# Fitting a minibinder to a germin-like protein

How can a small helical protein match a surface that mixes aromatic rings, charged side chains and exposed backbone? This site on putative germin-like protein 2-1, from seed plants, poses that problem: its oily patches invite burial, while its polar groups need partners if they give up their water.

Target sequence: MASTWFFLLALLAVSISNAFASDPSQLQDFCVADKMSQVLVNGFACKDPAAITVEDFFFSGLHMAGNTSNRQGSAVTGVNVAQISGLNTLGISLARVDYAPYGLNPPHIHPRATEILTILEGSLYVGFVTSNPENKLFTKVLNKGDVFVFPQGLIHFQFNYGTKDVIALAALSSQNPGVITIANAVFGSKPFISDDILAKAFQVEKKIVDRIQAQF

Starting binder: GVLDFDALSDEEFAEQMLIHFLALGSGKNDPESIAQGRAFRKALARLARRADPELDAEFRELNS

Predicted complex (target, then binder):
């Protein structure tokens, strides 16, 4: 009978803990990121309310083009919690993407966000691939004012097949969406994944894997 | 120099296209690598338009 009471107390404690383990709703109007805090949390600790100003919610310069003088011919100008401390806990961010002629944002993932993208200038070929087993490719040519969605965690890409600059604006469903460029992860990890493993996985000769990895 | 994709044999073309496609985001942005990246991306655009009549039609409409 004493063991029965301990079991009931343990069951109640587990039940109460689950009920209060997390609250998915926002509990206050904002939590401006305290980038000076040493508290380790998922995200940032809140800044002292007395120190908060309008500047904690502001960013300027998104009208300025990113530098597309790079190998892929594209540039992402992110506006996330790193640029606006007031975004902490608010679950959104913004990005401008510039694509030079033939500019490519190669196959990549946003591990923590869905992306919604609109074209401000030019035309852009876009697509995403669904999970196994279907592996279905969805593609579209987007013109100015068109809107497209890249579901969270799916591999996607954008390509400017034309001869004029393209400008896109995207909103993402995270203060810190992250990015995984597929080729950089697979062939450019540190340390490298064994070329024997990659040759077997991709069913290509080891010498081809070695040549790809040498680019990283 | 910058590799001329139009001068390659079919085997060299396939191999070079794969290597350059995977390496675009590697962060090597010296002037030769940037020029090489542009040459590759231009070759890729040509292939994509030839393989996809809808994409080619959209490109032609933009130039009308």
């Amino acid at each position: 009978m004493a063991s029965t009471w301990f079991f009931l107390l343990a069951l109640l404690a587990v039940s109460i803990s689950n009920a209060f383990a997390s609250d998915p709703s926002q509990l206050q109007d904002f939590c401006v990121a305290d980038k000076m805090s040493q508290v380790l949390v998922n995200g940032f600790a809140c800044k002292d309310p007395a120190a908060i100003t309008v500047e904690d919610f502001f960013f300027s310069g998104l009208h300025m083009a990113g530098n597309t003088s790079n190998r892929q011919g594209s540039a992402v100008t992110g506006v996330n919690v790193a640029q606006i401390s007031g975004l902490n806990t608010l679950g959104i961010s913004l990005a401008r993407v510039d694509y030079a002629p033939y500019g490519l944002n190669p196959p990549h993932i946003h591990p923590r966000a869905t992306e919604i993208l609109t074209i401000l200038e030019g035309s852009l070929y876009v697509g995403f691939v669904t999970s196994n087993p279907e592996n279905k490719l969805f593609t579209k040519v987007l013109n100015k004012g068109d809107v497209f969605v890249f579901p969270q965690g799916l591999i996607h890409f954008q390509f400017n097949y034309g001869t004029k600059d393209v400008i896109a604006l995207a909103a993402l469903s995270s203060q810190n969406p992250g990015v995984i460029t597929i080729a950089n992860a697979v062939f450019g990890s540190k340390p490298f994944i064994s070329d024997d493993i990659l040759a077997k996985a991709f069913q290509v000769e080891k010498k081809i894997v070695d040549r790809i990895q040498a680019q990283f | 120099g910058v590799l001329d994709f139009d001068a390659l044999s079919d085997e060299e073309f396939a191999e070079q296209m794969l290597i350059h496609f995977l390496a675009l985001g590697s962060g090597k942005n010296d002037p030769e690598s940037i020029a090489q990246g542009r040459a590759f991306r231009k070759a890729l655009a040509r292939l994509a338009r030839r393989a996809d009549p809808e994409l080619d039609a959209e490109f032609r409409e933009l130039n009308s």

All structures and outcomes here come from computation, and none from measurement. The binder has 64 residues, so any higher residue number belongs to the target. The binder's first helix meets target helices and loops, its second lies against Tyr102 and Phe159, and its third reaches Tyr125, Val141 and Tyr161. Each candidate is made from the running best, initially the starting binder, and compared with it.

## 1. K28R/I34L

Binder Lys28, in a loop, hydrogen-bonds to the backbone of target Ala214 and Gln215, while Ile34, in helix 2, rests against Ser69 and Asn70. Does K28R/I34L gain or lose affinity?

Prediction: Neither; computed affinity is about the same, and the running best stays.

Arg28 only grazes the target, and Leu34 keeps the old packing. The lysine's hydrogen bonds appear dispensable.

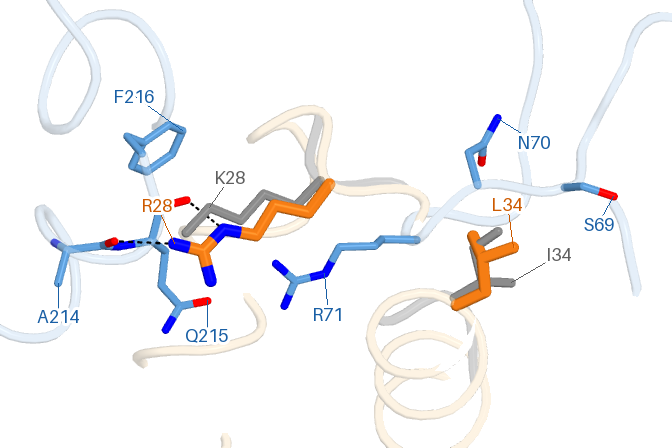
K28R/I34L near target Ser69, Asn70 and Gln215, with old side chains gray, new ones orange and target residues blue. The close-ups each come from a single predicted structure, whose polar contacts are dashed; the text follows the consensus of the predictions, so the two can differ.

## 2. L22K/N29L

Binder Leu22, in helix 1, meets hydrophobic Ala183, Phe187 and Ile212. Loop residue Asn29 touches target Asn70 and bonds to the Arg71 backbone. Is L22K/N29L expected to increase affinity?

Prediction: No; a decrease is expected.

Lys22 leaves the hydrophobic patch for Gln72, Gln215 and Phe216, and Leu29 keeps only the Asn70 contact. A charge avoiding burial and a lost hydrogen bond may both contribute.

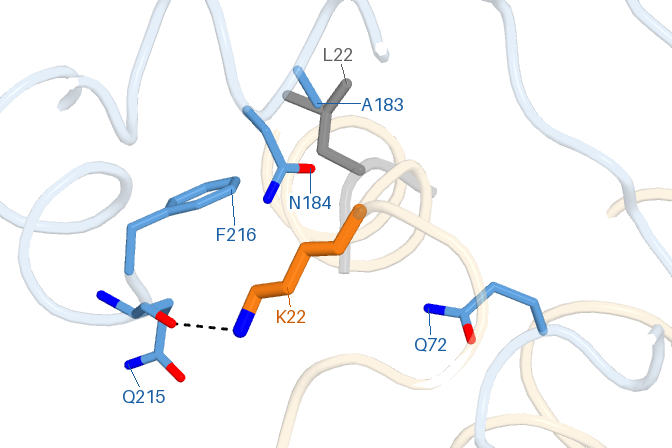
L22K near target Gln72, Gln215 and Phe216, with the old binder laid onto the new pose.

## 3. G25A/R41P

The backbone of binder Gly25, in the loop, bonds to target Asn184. Arg41, in helix 2, bonds to the backbone of Arg71, Gln72, Pro101 and Tyr102. Compared with the running best, does G25A/R41P improve binding?

Prediction: No, modelled binding declines sharply.

No reliable placement emerges, so contacts cannot explain the loss. Proline lacks arginine's hydrogen-bond donors and tends to break helices, though alanine might also strain the loop.

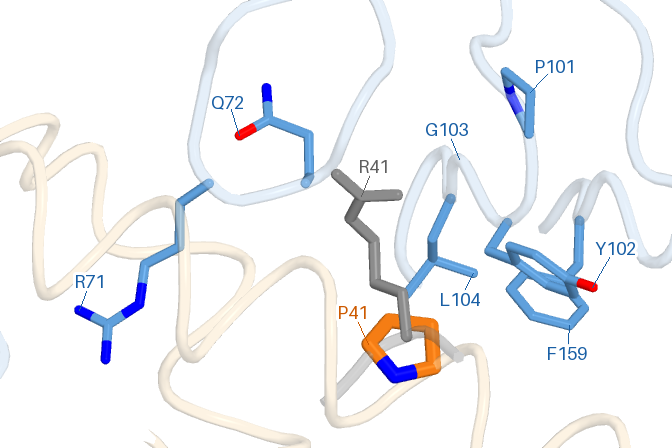
R41P beside target Arg71, Gln72, Pro101 and Tyr102.

## 4. L22K/L24G

In binder helix 1, Leu22 covers the Phe187 patch and Leu24 lies against target Arg71, Gln72 and Leu104. Does L22K/L24G improve or worsen binding?

Prediction: It worsens computed binding.

Lys22 again turns to Gln215 and Phe216, while Gly24 scarcely reaches Gln72. Both edits give up hydrophobic packing, and glycine may loosen the helix too.

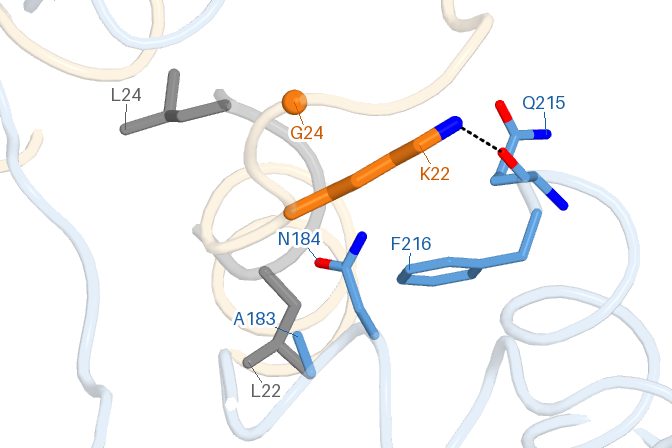
L22K/L24G near target Ala183, Gln215 and Phe216, with the old binder superimposed on the new pose.

## 5. L22S/K28R

Binder Leu22 contacts target Ala183, Phe187 and Ile212, and Lys28 bonds to Ala214 and Gln215. Hypothetically, would L22S/K28R weaken the binder's grip on the target or strengthen it?

Prediction: Neither; expected binding is about level, and the edits are not kept.

Ser22 still touches Phe187, Arg28 leans on Gln215, and binder Ile19 picks up Ile212. Leucine thus seems replaceable at 22, perhaps because a small residue can stay in place while a neighbour covers part of the patch.

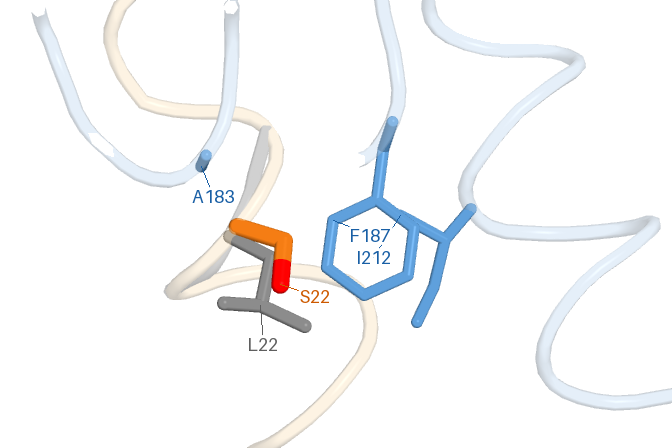
L22S facing target Ala183, Phe187 and Ile212.

## 6. E15Y/L24H

Binder Glu15, in helix 1, touches target Ile208 and forms a salt bridge with Arg211. Leu24 sits against Arg71, Gln72 and Leu104. Does E15Y/L24H hold onto the target as well as before?

Prediction: No, it is predicted to hold on far less well.

The binder's position is too uncertain to assign contacts. Tyrosine cannot keep the salt bridge, and polar histidine may fit leucine's space poorly; either could be responsible.

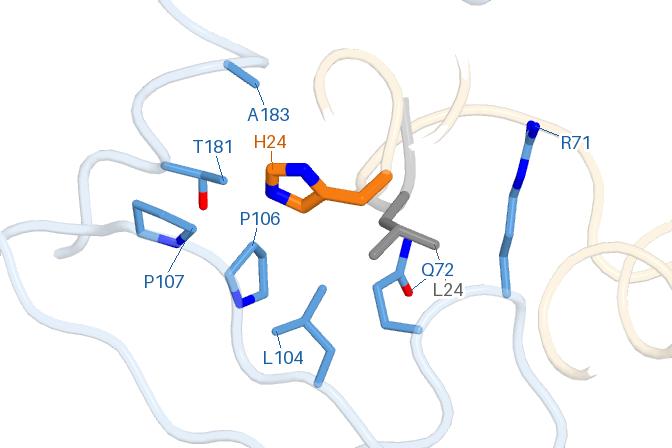
L24H among target Arg71, Gln72, Leu104 and Pro106.

## 7. L24V/E58A

Binder Leu24 touches target Arg71, Gln72 and Leu104, while Glu58, in helix 3, rests on Val141. Does L24V/E58A gain or lose affinity?

Prediction: It gains predicted affinity and becomes the running best.

Val24 exchanges Leu104 for Pro106, Ala58 keeps Val141, and binder Asp52 gains a hydrogen bond to Tyr125. Valine may fit more neatly, and alanine removes a charge from beside a nonpolar residue, but their contributions cannot be separated.

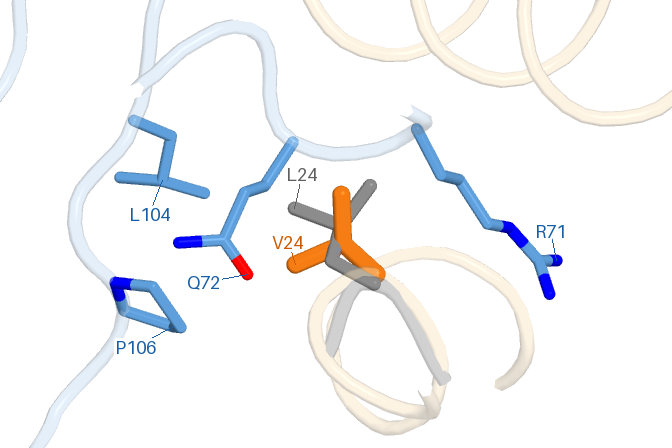
L24V among target Arg71, Gln72, Leu104 and Pro106.

## 8. E15Y/R41Y

Binder Glu15 pairs with target Arg211, and Arg41 bonds to the backbone around Gln72 and Tyr102. Is E15Y/R41Y expected to increase affinity?

Prediction: No; a large decrease is expected.

There is no dependable complex to inspect. Removing charged anchors from two helices is a plausible cause. Both candidates containing E15Y fare badly, though neither tests it alone.

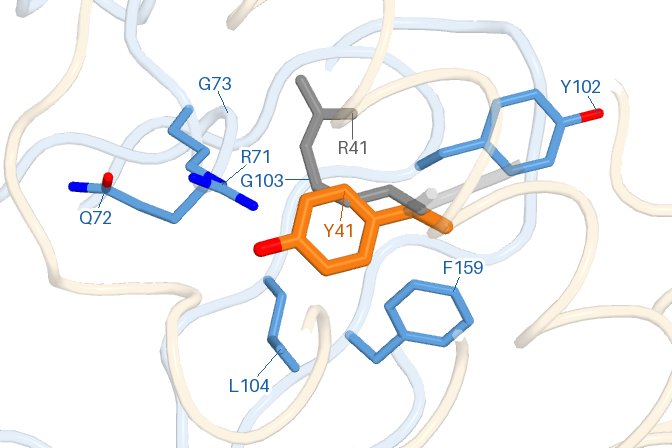
R41Y beside target Gln72, Tyr102 and Phe159.

## 9. K28Q/A45D

Binder Lys28 bonds to target Ala214 and Gln215, and Ala45, in helix 2, sits against Tyr102 and Phe159. Does K28Q/A45D bind better than the running best?

Prediction: No, computed binding declines.

Gln28 makes only glancing contact, Asp45 lies among Tyr102, Phe159 and Tyr161, and binder Asp52 loses its bond to Tyr125. Since position 28 tolerates arginine, the likelier cost is stripping water from a carboxylate among aromatic rings.

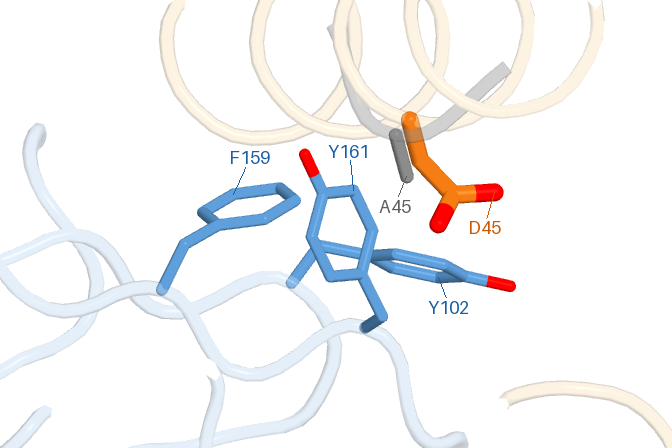
A45D facing target Tyr102, Phe159 and Tyr161.

## 10. S26Y/K42N

Binder Ser26, in the loop, bonds to target Arg71 and touches Phe216. Lys42, in helix 2, lies along Tyr102. Does S26Y/K42N improve or worsen binding?

Prediction: It worsens modelled binding.

Tyr26 engages Arg71, Gln215 and Phe216, and Asn42 retains Tyr102. However, binder His20, Gly25 and Lys28 lose hydrogen bonds, suggesting that the loop accommodates the ring at its neighbours' expense.

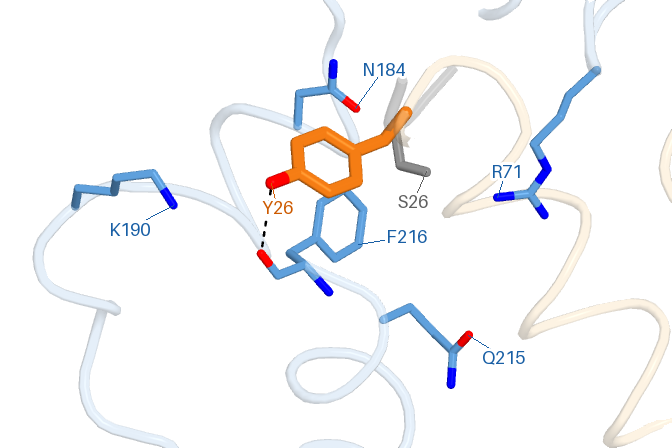
S26Y near target Arg71, Asn184, Gln215 and Phe216.

## 11. A45L/F59W

Binder Ala45 touches target Tyr102 and Phe159, and Phe59, in helix 3, meets Tyr161. Would you expect A45L/F59W to bind the target less tightly or more?

Prediction: Tighter binding is expected, and both edits join the running best.

Leu45 spans Tyr102, Phe159 and Tyr161, Trp59 stays on Tyr161, and binder Asp52 adds a bond to Thr139. The larger side chains probably cover this aromatic surface more fully.

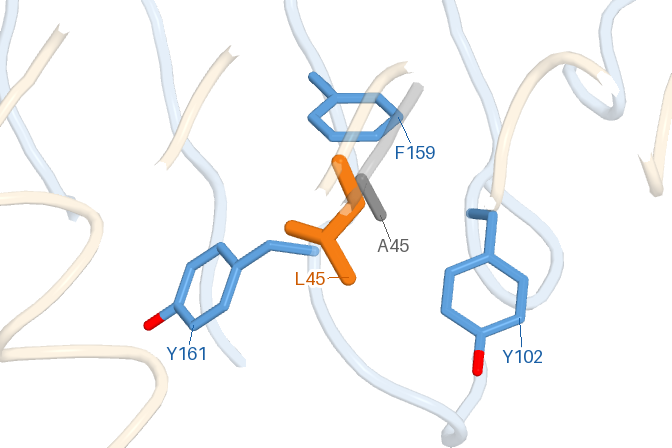
A45L facing target Tyr102, Phe159 and Tyr161.

## 12. I34L/R41S

Binder Ile34 contacts target Ser69 and Asn70, while Arg41 bridges the backbone of Arg71, Gln72, Pro101 and Tyr102. Does I34L/R41S hold on as well as before?

Prediction: No, its computed hold is much weaker.

Leu34 keeps the same partners, but Ser41 reaches only Tyr102. Because I34L is tolerated in candidate 1, the loss probably comes from serine being too short to bridge both stretches of backbone.

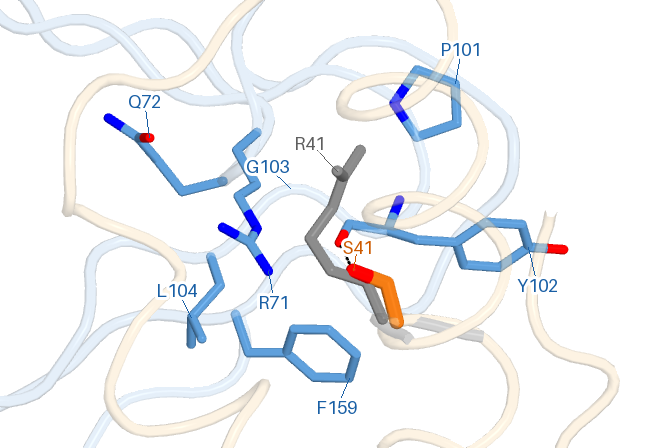
R41S beside target Arg71, Gln72, Pro101 and Tyr102.

## 13. H20Y/L45A

Binder His20, in helix 1, hydrogen-bonds to target Arg71, and Leu45 covers Tyr102, Phe159 and Tyr161. Does H20Y/L45A gain or lose affinity?

Prediction: It loses predicted affinity.

Tyr20 touches Arg71 without the hydrogen bond, and Ala45 falls short of Tyr161. This fits a useful role for Leu45, although the accompanying edit prevents a clean test.

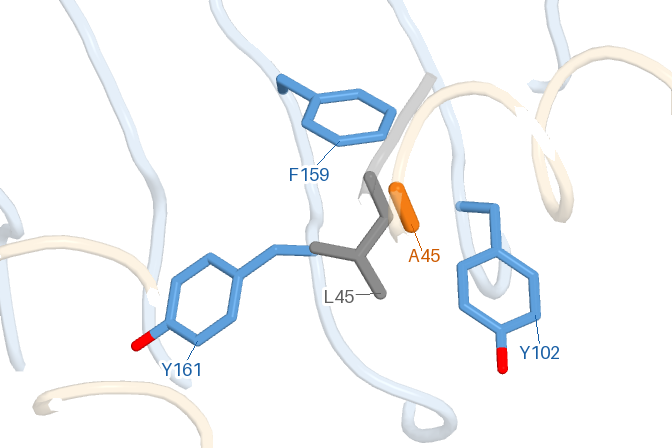
L45A facing target Tyr102, Phe159 and Tyr161.

## 14. H20N/R41F

Binder His20 bonds to target Arg71, and Arg41 to the backbone around Gln72 and Tyr102. Is H20N/R41F expected to increase affinity?

Prediction: No; a decrease is expected.

Asn20 preserves the bond to Arg71. Phe41 nestles against Gln72, Tyr102, Leu104 and Phe159, but its ring donates no hydrogen bonds. Packing seems to repay only part of what arginine supplies.

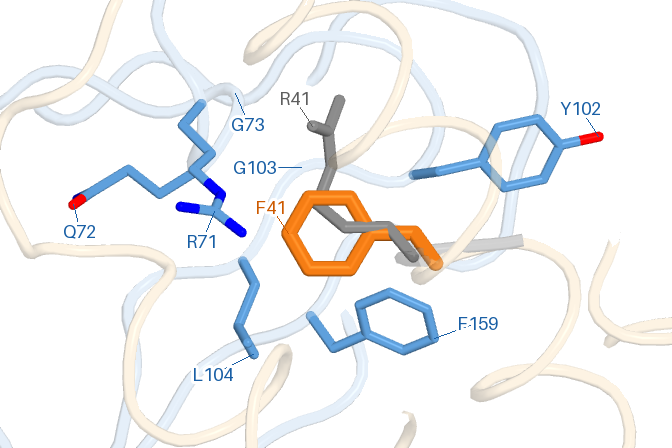
R41F beside target Gln72, Tyr102, Leu104 and Phe159.

## 15. K42W/A58I

Binder Lys42 lies on target Tyr102, and Ala58 touches Val141 and Tyr161. Does K42W/A58I improve on the binding of the running best?

Prediction: No, modelled binding declines steeply.

Trp42 keeps Tyr102, though binder Arg38 loses it. Ile58 touches only Val141, and binder Asp52 parts from Tyr125. Extra bulk at 58 may prop helix 3 away, and tryptophan may crowd its own neighbours.

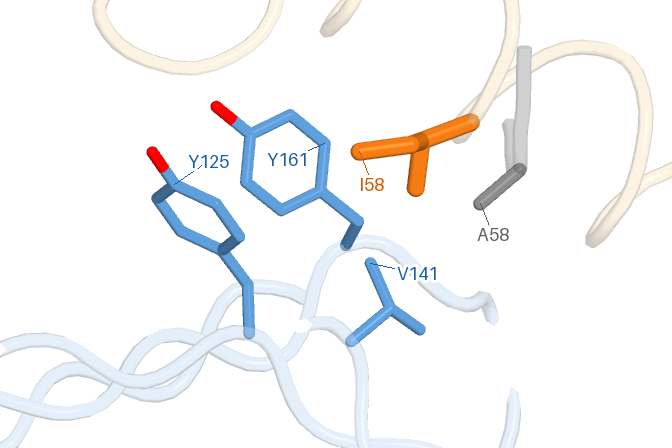
A58I near target Tyr125, Val141 and Tyr161.

## 16. L22W/L45W

Binder Leu22 occupies the target's Phe187 patch, and Leu45 spans Tyr102, Phe159 and Tyr161. Does L22W/L45W improve or worsen binding?

Prediction: It greatly worsens computed binding.

Both tryptophans retain the old partners, and Trp22 adds Phe202. Yet binder Phe21 loses Leu104, Val24 loses Pro106, and Arg38 loses Tyr102. Oversized rings probably make their own contacts while prying others apart.

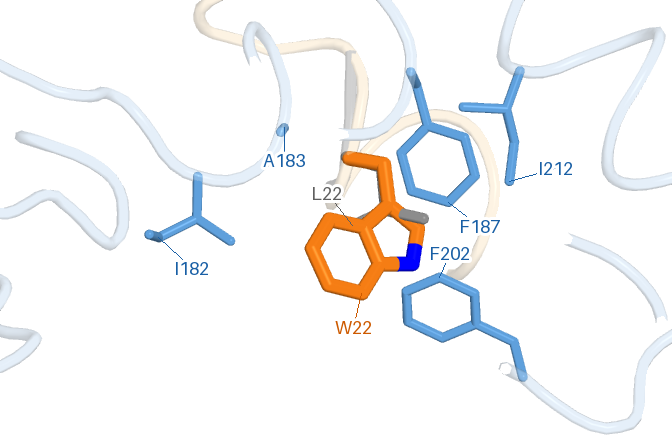
L22W facing target Ala183, Phe187, Phe202 and Ile212.

## 17. L45M/A58Y

Binder Leu45 contacts target Tyr102, Phe159 and Tyr161, and Ala58 contacts Val141 and Tyr161. Hypothetically, would L45M/A58Y give a weaker binder or a stronger one?

Prediction: A far weaker one is expected.

Both new residues miss Tyr161, and binder Asp52 again separates from Tyr125. The resemblance to candidate 15 suggests limited room at 58, although methionine may share the blame.

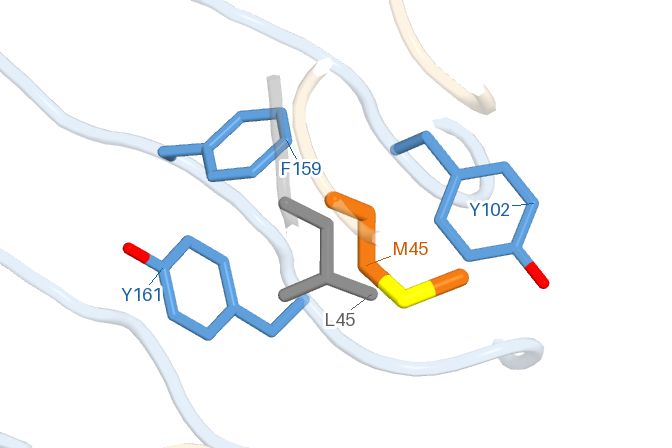
L45M facing target Tyr102, Phe159 and Tyr161.

## What the target wants

The overall best is candidate 11, which carries L24V/A45L/E58A/F59W and is predicted to bind far better than the start.

Final binder: GVLDFDALSDEEFAEQMLIHFLAVGSGKNDPESIAQGRAFRKALLRLARRADPELDAAWRELNS

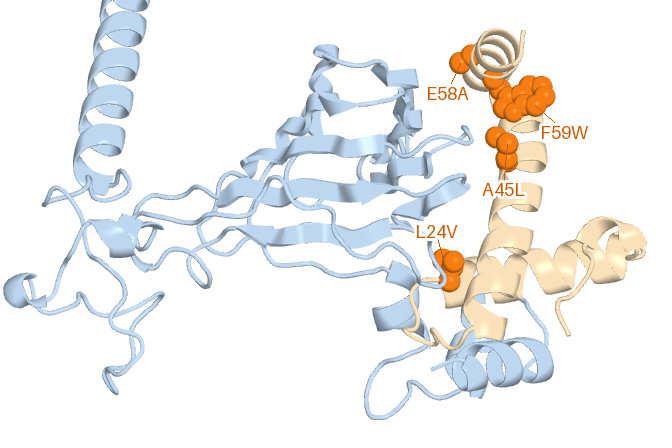
The final complex, with the target pale blue, the binder pale orange and side chains that differ from the start as orange spheres.

The predictions favor a polar anchor surrounded by carefully sized nonpolar residues. The anchor is binder Arg41, which links target backbone around Gln72 and Tyr102; every candidate replacing it ranks lower. Glu15 paired with target Arg211, and a hydrogen-bonding residue at 20 facing Arg71, also look worth keeping, on less direct evidence.

For packing, they favor leucine at binder position 45 against the aromatic cluster, compact valine at 24, alanine at 58 beside Val141, and tryptophan at 59 on Tyr161, with the caution that these edits arrive in pairs. Position 22 suits leucine and tolerates serine.

The predictions argue against lysine at 22, aspartate at 45, proline at 41 and extra bulk at 26 or 58. They also disfavor tryptophans at 22 and 45 together: a side chain here should fill its space while leaving its neighbours in contact with the target.